# Substitutions in a helical minibinder against a C-type lysozyme inhibitor domain

A tryptophan set in a loop beside a proline is the most distinctive residue of this site, which lies on a C-type lysozyme inhibitor domain-containing protein from Rhodobacterales. The rest of the site comprises β-strands bearing valines, threonines and a tyrosine, and a loop presenting proline, aspartate and tyrosine in succession. The binder is a 63-residue minibinder that meets the target with two helices. None of the designs has been made or assayed, so all structures and binding effects are computed predictions.

Target sequence: MTRAARSLILAAVAAVSVGAGLPAKAQSYATRTYLCDRGVEVPATYVVGPDYDLVVINVDGRQQTLVSEPSASGARYSWPSDGSVYVWWSKDDGATLLWKTPEGEVPVLTCIIP

Starting binder sequence: MSQREIEIYRKLEASYQRQIRILQEQNRQATGEDAEELRRQNDEFIAFLREEVEHAREEMAKQ

Here is the predicted structure of the unmutated complex.
Amino acid sequence: MTRAARSLILAAVAAVSVGAGLPAKAQSYATRTYLCDRGVEVPATYVVGPDYDLVVINVDGRQQTLVSEPSASGARYSWPSDGSVYVWWSKDDGATLLWKTPEGEVPVLTCIIP
Amino acid sequence: MSQREIEIYRKLEASYQRQIRILQEQNRQATGEDAEELRRQNDEFIAFLREEVEHAREEMAKQ
């Protein structure tokens, strides 16, 4: 009879401690579905990679890939363009889709995780 | 599409490919009772990243 039983018990305790959080997966890739104005559902996939931090949303039947931008509050994602682009701004369980033009930003959808 | 936007898509594609390789290596190294679930989740993420690679390539091809 081997003495492996004692080693398994110690390994199980260590594995539980390390895995208690949601380490790289919760931080690297997460999909959340928002319920927005007019009953619109917006699935949003947040991705943190080695060289990027972005969100992929589906808006008006088209996929929008938006890259992280500096923000004083919450998380802000947009696209570096001189024209008009979407902005996705999320904080806590809420998010706002904005339309950004050279004149400013206007809200298009206000969203919440139900 | 501007030259700046093309460069962003190129960087994203390269970074997606690198992350796919990282996830594939995690799948090869996964052991223990959670390995099957980890591989399933990583395979979903890999599939998503491959779709993003194709999206970037399509956008760059539009000129």

In the starting model, helix 1 of the binder runs from the target's W79 and P80 to its P50–Y52 loop. Helix 2 crosses the strands that carry target residues Y29, V47, V56 and Q63. Each mutant is built on and compared with the baseline, meaning the best design up to that point. Substitutions always refer to the binder.

## 1. E5V

E5V gives a large predicted loss against the starting design. The binder's E5, early in helix 1, packs against the target's W79 and hydrogen-bonds to it. Valine is shorter and has no polar group to keep that bond, which may be why the mutant has no reliably modelled binding position. With its contacts unknown, the explanation is tentative. E5 stays.

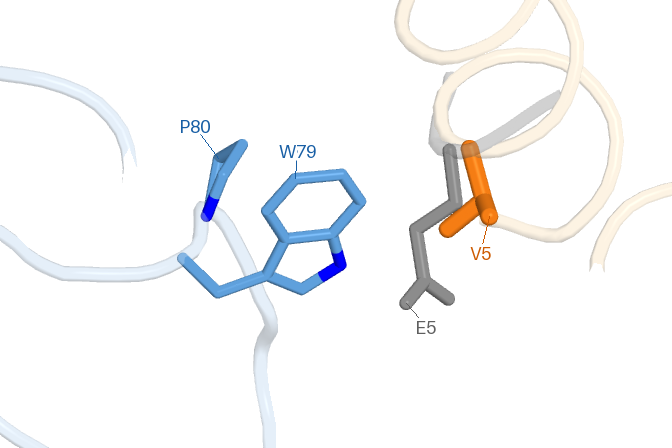
E5V overlaid on the earlier design's pose near target W79 and P80, with the old side chain in gray, the new one in orange and target residues in blue. Each close-up shows one of several predicted models, with close polar atoms joined by dashes; only those that persist from model to model count as bonds in the text.

## 2. Y9W

Y9W is predicted to stabilize the complex greatly. One helical turn beyond position 5, the original tyrosine rests on the target's W79. Tryptophan keeps that contact and also reaches the target's T65, so its larger ring probably buries more surface by bridging loop and strand. This mutant becomes the baseline.

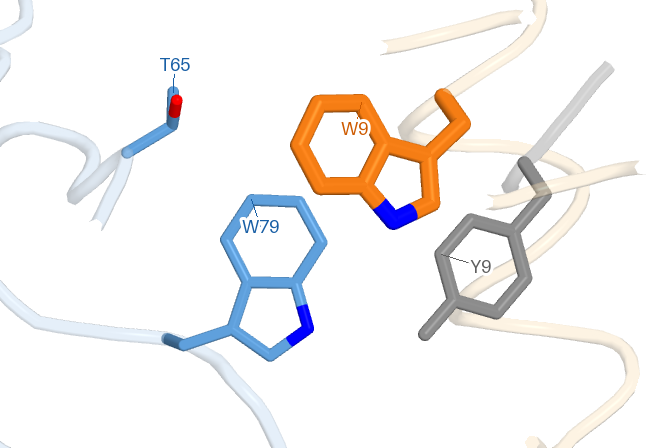
Y9W with target residues T65 and W79.

## 3. S15K

For S15K, the result is a large predicted loss. The binder's S15, midway along helix 1, hydrogen-bonds to the target's D51 and lies against D51 and Y52. Lysine might seem a natural partner for aspartate, but it bonds to the D51 backbone and forms no salt bridge. The binder shifts, separating its L12 from target Y52 and its Q19 from target P50. A long side chain seems to fit poorly where the helix passes close to this loop, and serine is retained.

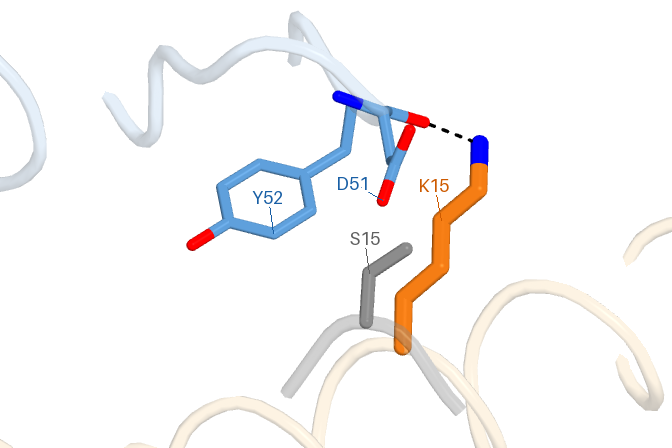
S15K beside target residues D51 and Y52.

## 4. Q19M

Q19M brings a predicted gain. In the baseline, the binder's Q19 packs only against the target's P50. Methionine extends this packing to target Q27, V47 and G49, while its backbone hydrogen-bonds to Q27. The binder also repositions, bringing its I22 against the same glutamine. A flexible, nonpolar side chain appears to suit the largely apolar surface where strand meets loop, and M19 joins W9 in the baseline.

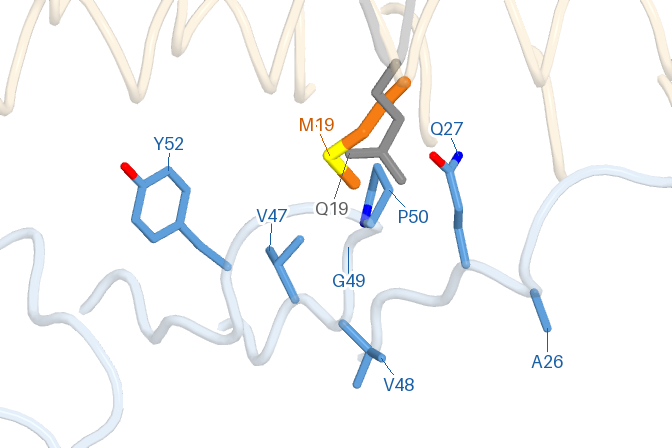
Q19M among target residues Q27, V47, V48, G49 and P50.

## 5. F45H

F45H is predicted to destabilize the complex severely. The binder's F45, on helix 2, covers target residues Q27, S28, Y29 and V47. Histidine remains against Q27 through Y29 but no longer reaches V47. Its smaller, more polar ring is probably costlier to bury and a poorer cover for this patch. The baseline keeps phenylalanine.

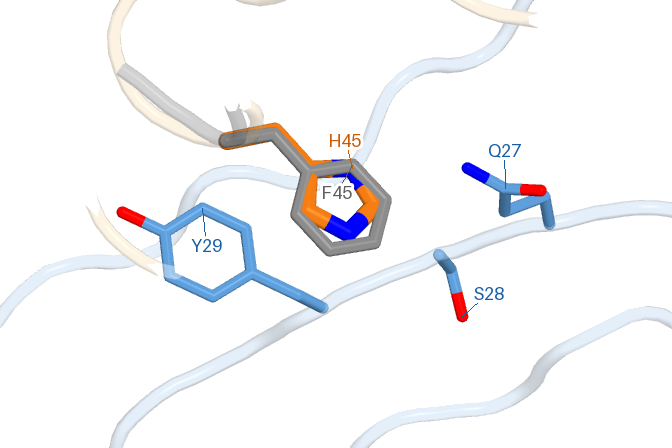
F45H with target Q27, S28 and Y29, the old binder superimposed on the new pose.

## 6. L12F

With L12F, the model returns a large predicted loss. The binder's L12 sits between the target's Y52 and W79, and phenylalanine adds target L54 and T65 to those neighbors. Elsewhere, however, the hydrogen bond from binder E5 to target W79 disappears, as does the packing of binder K11 on target Y52. The ring may be too bulky for the space, gaining local contacts at the expense of the surrounding fit. L12 is kept.

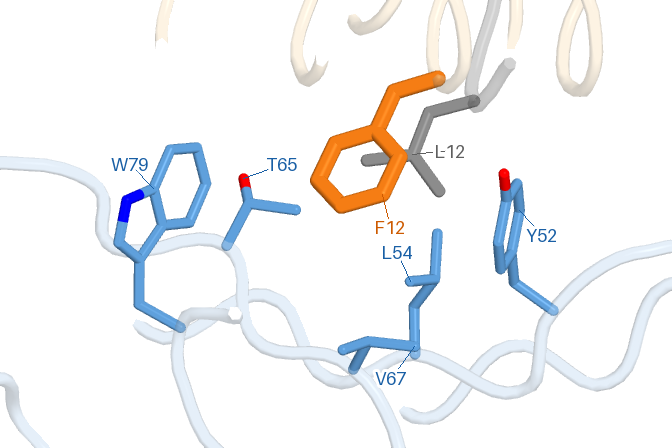
L12F amid target residues Y52, L54, T65, V67 and W79.

## 7. E52Q

E52Q yields a predicted gain. The binder's E52, on helix 2, hydrogen-bonds to the target's Q63 and packs against its V56. Glutamine preserves the bond but gives up the packing, so added contacts cannot explain the improvement. A plausible reason is that a neutral amide is easier than a carboxylate to draw out of water beside a hydrophobic strand. The baseline now carries Y9W/Q19M/E52Q.

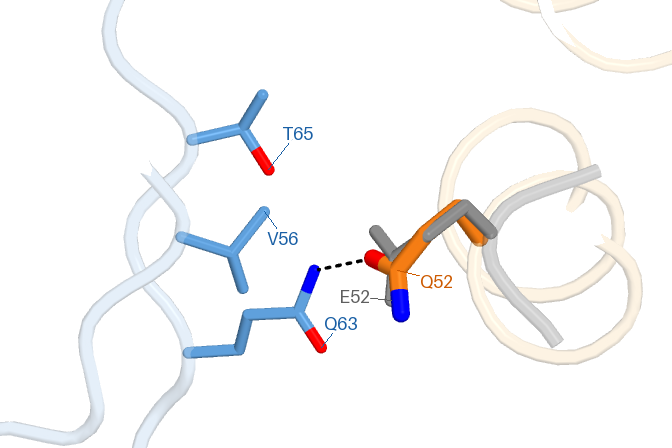
E52Q near target residues V56, Q63 and T65.

## 8. F45T

F45T is predicted to destabilize the complex. Of the patch that phenylalanine covers, the short threonine touches only the target's Y29. Helix 1 changes too: binder Y16 gains contact with target L54, but binder R4 loses its salt bridge to target D82, and binder S15 loses its bond to D51 and its packing on Y52. Reduced hydrophobic cover is again a likely cause, although the contacts do not explain why threonine costs less than histidine. The substitution is dropped.

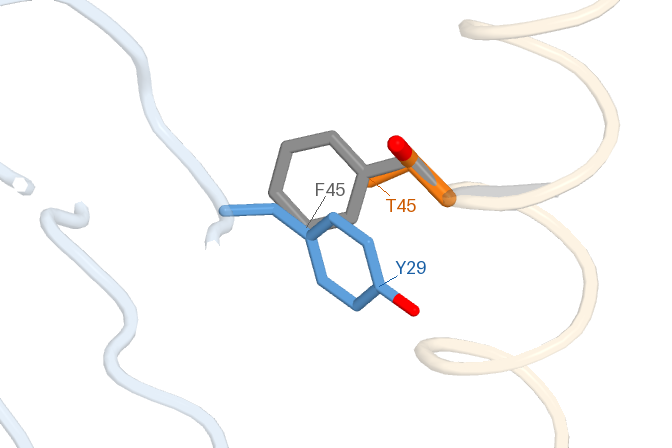
F45T next to target Y29, with the old binder laid over the new pose.

## 9. M19Y/F45Y

Together, M19Y/F45Y produce a predicted loss. The binder's Y19 hydrogen-bonds to the backbone of target V48 but has none of methionine's packing. Its Y45 bonds to the backbone of target S28 and stays against S28 and Y29, while leaving Q27 and V47.

The binder shifts, and its R4, I8 and K11 pick up target P80, Y52 and D51, respectively. In exchange, its R4 parts from target D82, its L12 leaves W79, and its S15 no longer bonds to D51. The new hydrogen bonds apparently do not repay the lost packing, though the effect cannot be assigned to either tyrosine. Neither is carried forward.

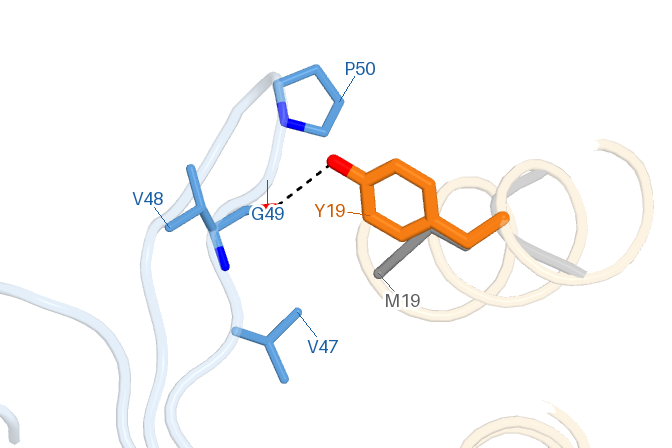
M19Y with target V47, V48, G49 and P50, the old binder overlaid on the new pose.

## 10. R4Y/E44R

R4Y/E44R leaves predicted binding essentially unchanged. At the start of helix 1, the binder trades the salt bridge between its R4 and target D82 for tyrosine packing on target P80. On helix 2, position 44 only grazes the target's Y29, whether it holds glutamate or arginine. The salt bridge therefore looks replaceable, although the substitutions could be offsetting each other. The baseline stands.

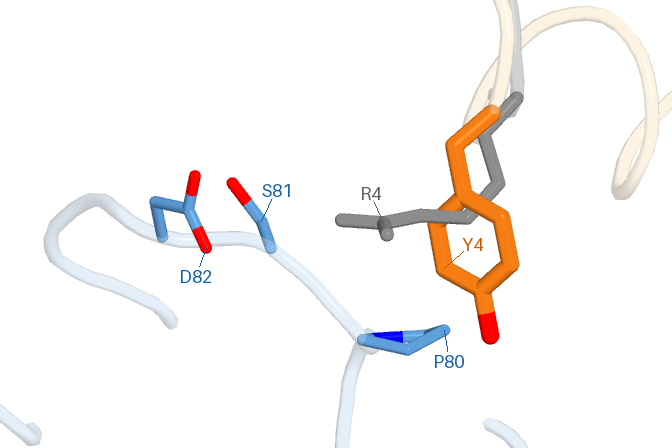
R4Y beside target residues P80, S81 and D82.

## 11. L12Q/F48M

L12Q/F48M causes a large predicted loss. In the baseline, binder L12 lies between target Y52 and W79, and binder F48 spans target Y29, T45, V47 and V56. The mutant cannot be placed on the target with confidence, so its contacts are unknown. Putting a polar amide between aromatic rings and removing a broad ring from the strand surface could each be harmful, but their effects are not separated here. Both substitutions are discarded.

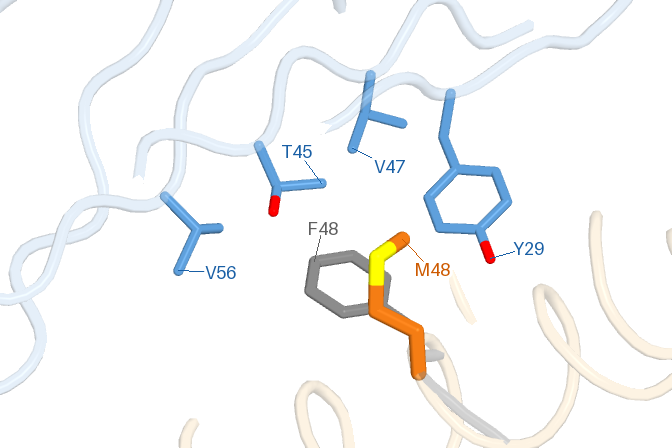
F48M superimposed on the earlier design's pose, with target Y29, T45, V47 and V56.

## 12. Q41E

Q41E has no appreciable predicted effect. Neither glutamine nor glutamate at this helix 2 position keeps a consistent contact with the target, so the added charge probably faces solvent. Q41 remains in the baseline.

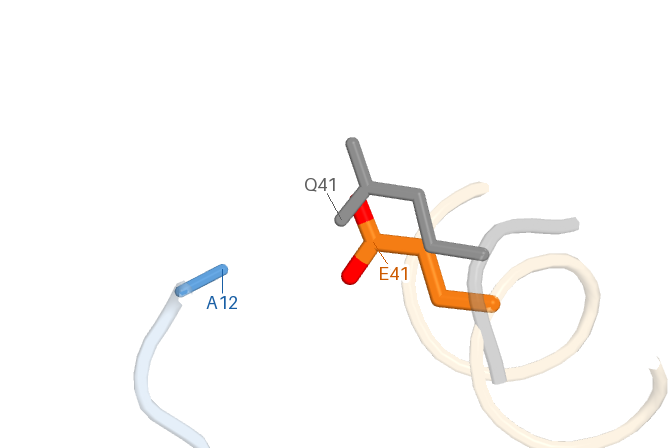
Q41E shown with target residue A12.

## 13. W9K

W9K is predicted to destabilize the complex. Lysine still lies against the target's W79 but does not reach T65. The binder's R4 also loses its salt bridge to target D82 and its I8 leaves target P80, while its H55 gains a hydrogen bond to target Q63. As with the original tyrosine, touching W79 alone appears less favorable than bridging to T65. W9 is retained.

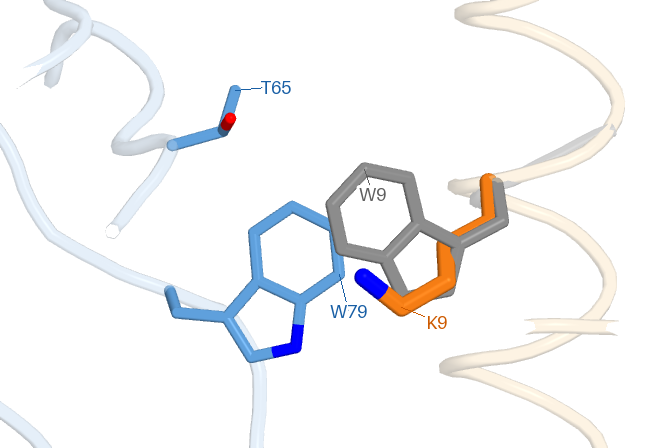
W9K with target residues T65 and W79.

## 14. E44Y

For E44Y, predicted binding stays about level. Tyrosine packs against the target's Y29, which glutamate merely brushes, but the binder's F48 loses its own contact with that ring. One contact seems simply to replace another, and the substitution is not adopted.

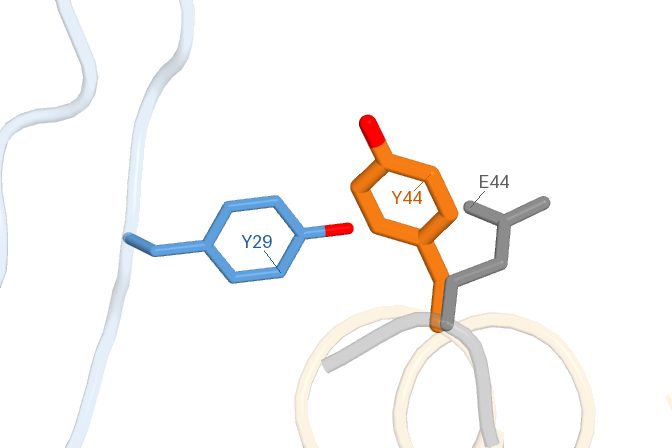
E44Y alongside target residue Y29.

## 15. R4L/F48V

R4L/F48V leads to a large predicted loss. Leucine at binder position 4 cannot form the salt bridge to target D82 and scarcely reaches P80. Valine at position 48 keeps target Y29 but uncovers T45, V47 and V56, and a new contact between binder Y16 and target L54 does not compensate. Because R4Y/E44R gives up the same salt bridge without evident cost, the missing phenylalanine is the likelier cause, though no mutant isolates it. The baseline is unchanged.

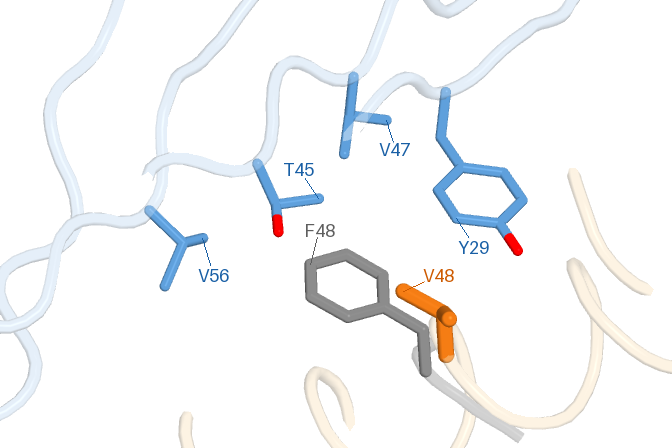
F48V facing target residues Y29, T45, V47 and V56.

## 16. W9F/F45V

W9F/F45V is predicted to destabilize the complex sharply. The binder's F9 touches target W79 without reaching T65, and its V45 retains only Y29 from the former patch. Binder S15 also stops packing against target Y52. Both side chains shrink, and the result agrees with the earlier predicted losses at each position, but their shares are unknown. Neither substitution is kept.

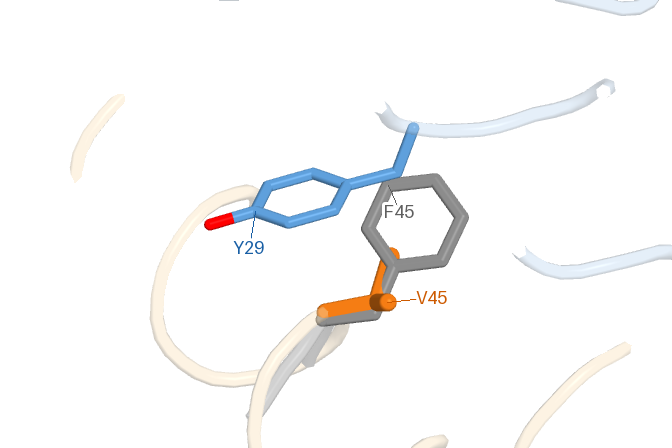
F45V near target Y29, with the old binder placed on the new pose.

## 17. I8L/H55F

I8L/H55F delivers a predicted gain. On helix 1, leucine keeps isoleucine's contacts with target W79 and P80 and also reaches Y52, perhaps because its branch lies farther from the backbone. On helix 2, phenylalanine packs against target Q63 as histidine does, but with a less polar ring. Either substitution or both could account for the improvement, and they enter the baseline together.

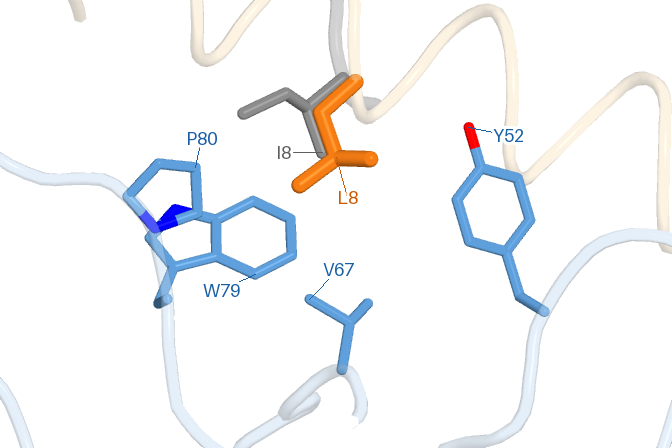
I8L among target residues Y52, V67, W79 and P80.

## The resulting design

The best design carries I8L/Y9W/Q19M/E52Q/H55F. It shows a large predicted gain over the starting binder, and its interface is modelled with confidence.

Final binder sequence: MSQREIELWRKLEASYQRMIRILQEQNRQATGEDAEELRRQNDEFIAFLREQVEFAREEMAKQ

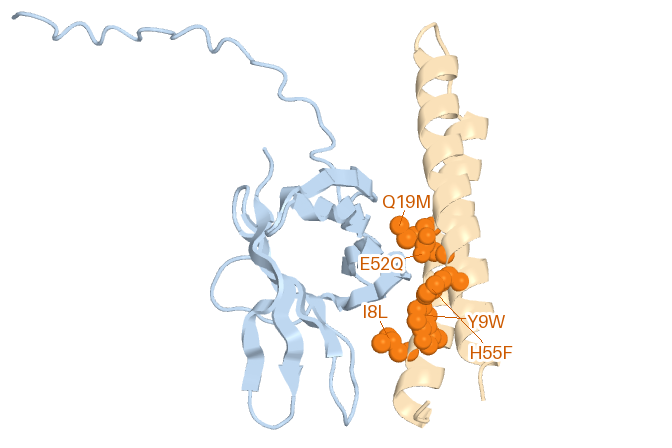
The whole final complex, with the target in pale blue, the binder in pale orange and side chains that differ from the start as orange spheres.

## What the predictions favor at this site

Around the target's W79, the predictions favor a close-fitting group on helix 1: glutamate at binder position 5 for a hydrogen bond, tryptophan at 9 to reach target T65, and leucine at 12 against target Y52. Along the target's P50–Y52 loop, they favor a small serine at position 15 and a flexible, nonpolar methionine at 19.

On helix 2, phenylalanines at positions 45 and 48 cover the surface around target Y29 and V47, with the more direct evidence at 45. Neutral glutamine is preferred to glutamate at position 52, opposite target Q63. Leucine at 8 and phenylalanine at 55 are supported only as a pair, while positions 41 and 44, and possibly 4, appear tolerant.

The predictions argue against crowding binder positions 12 and 15, replacing the glutamate at 5 with valine, and making the aromatic side chains at 9, 45 and probably 48 smaller or more polar. An added contact or hydrogen bond offers little predicted benefit when it displaces packing that is already in place.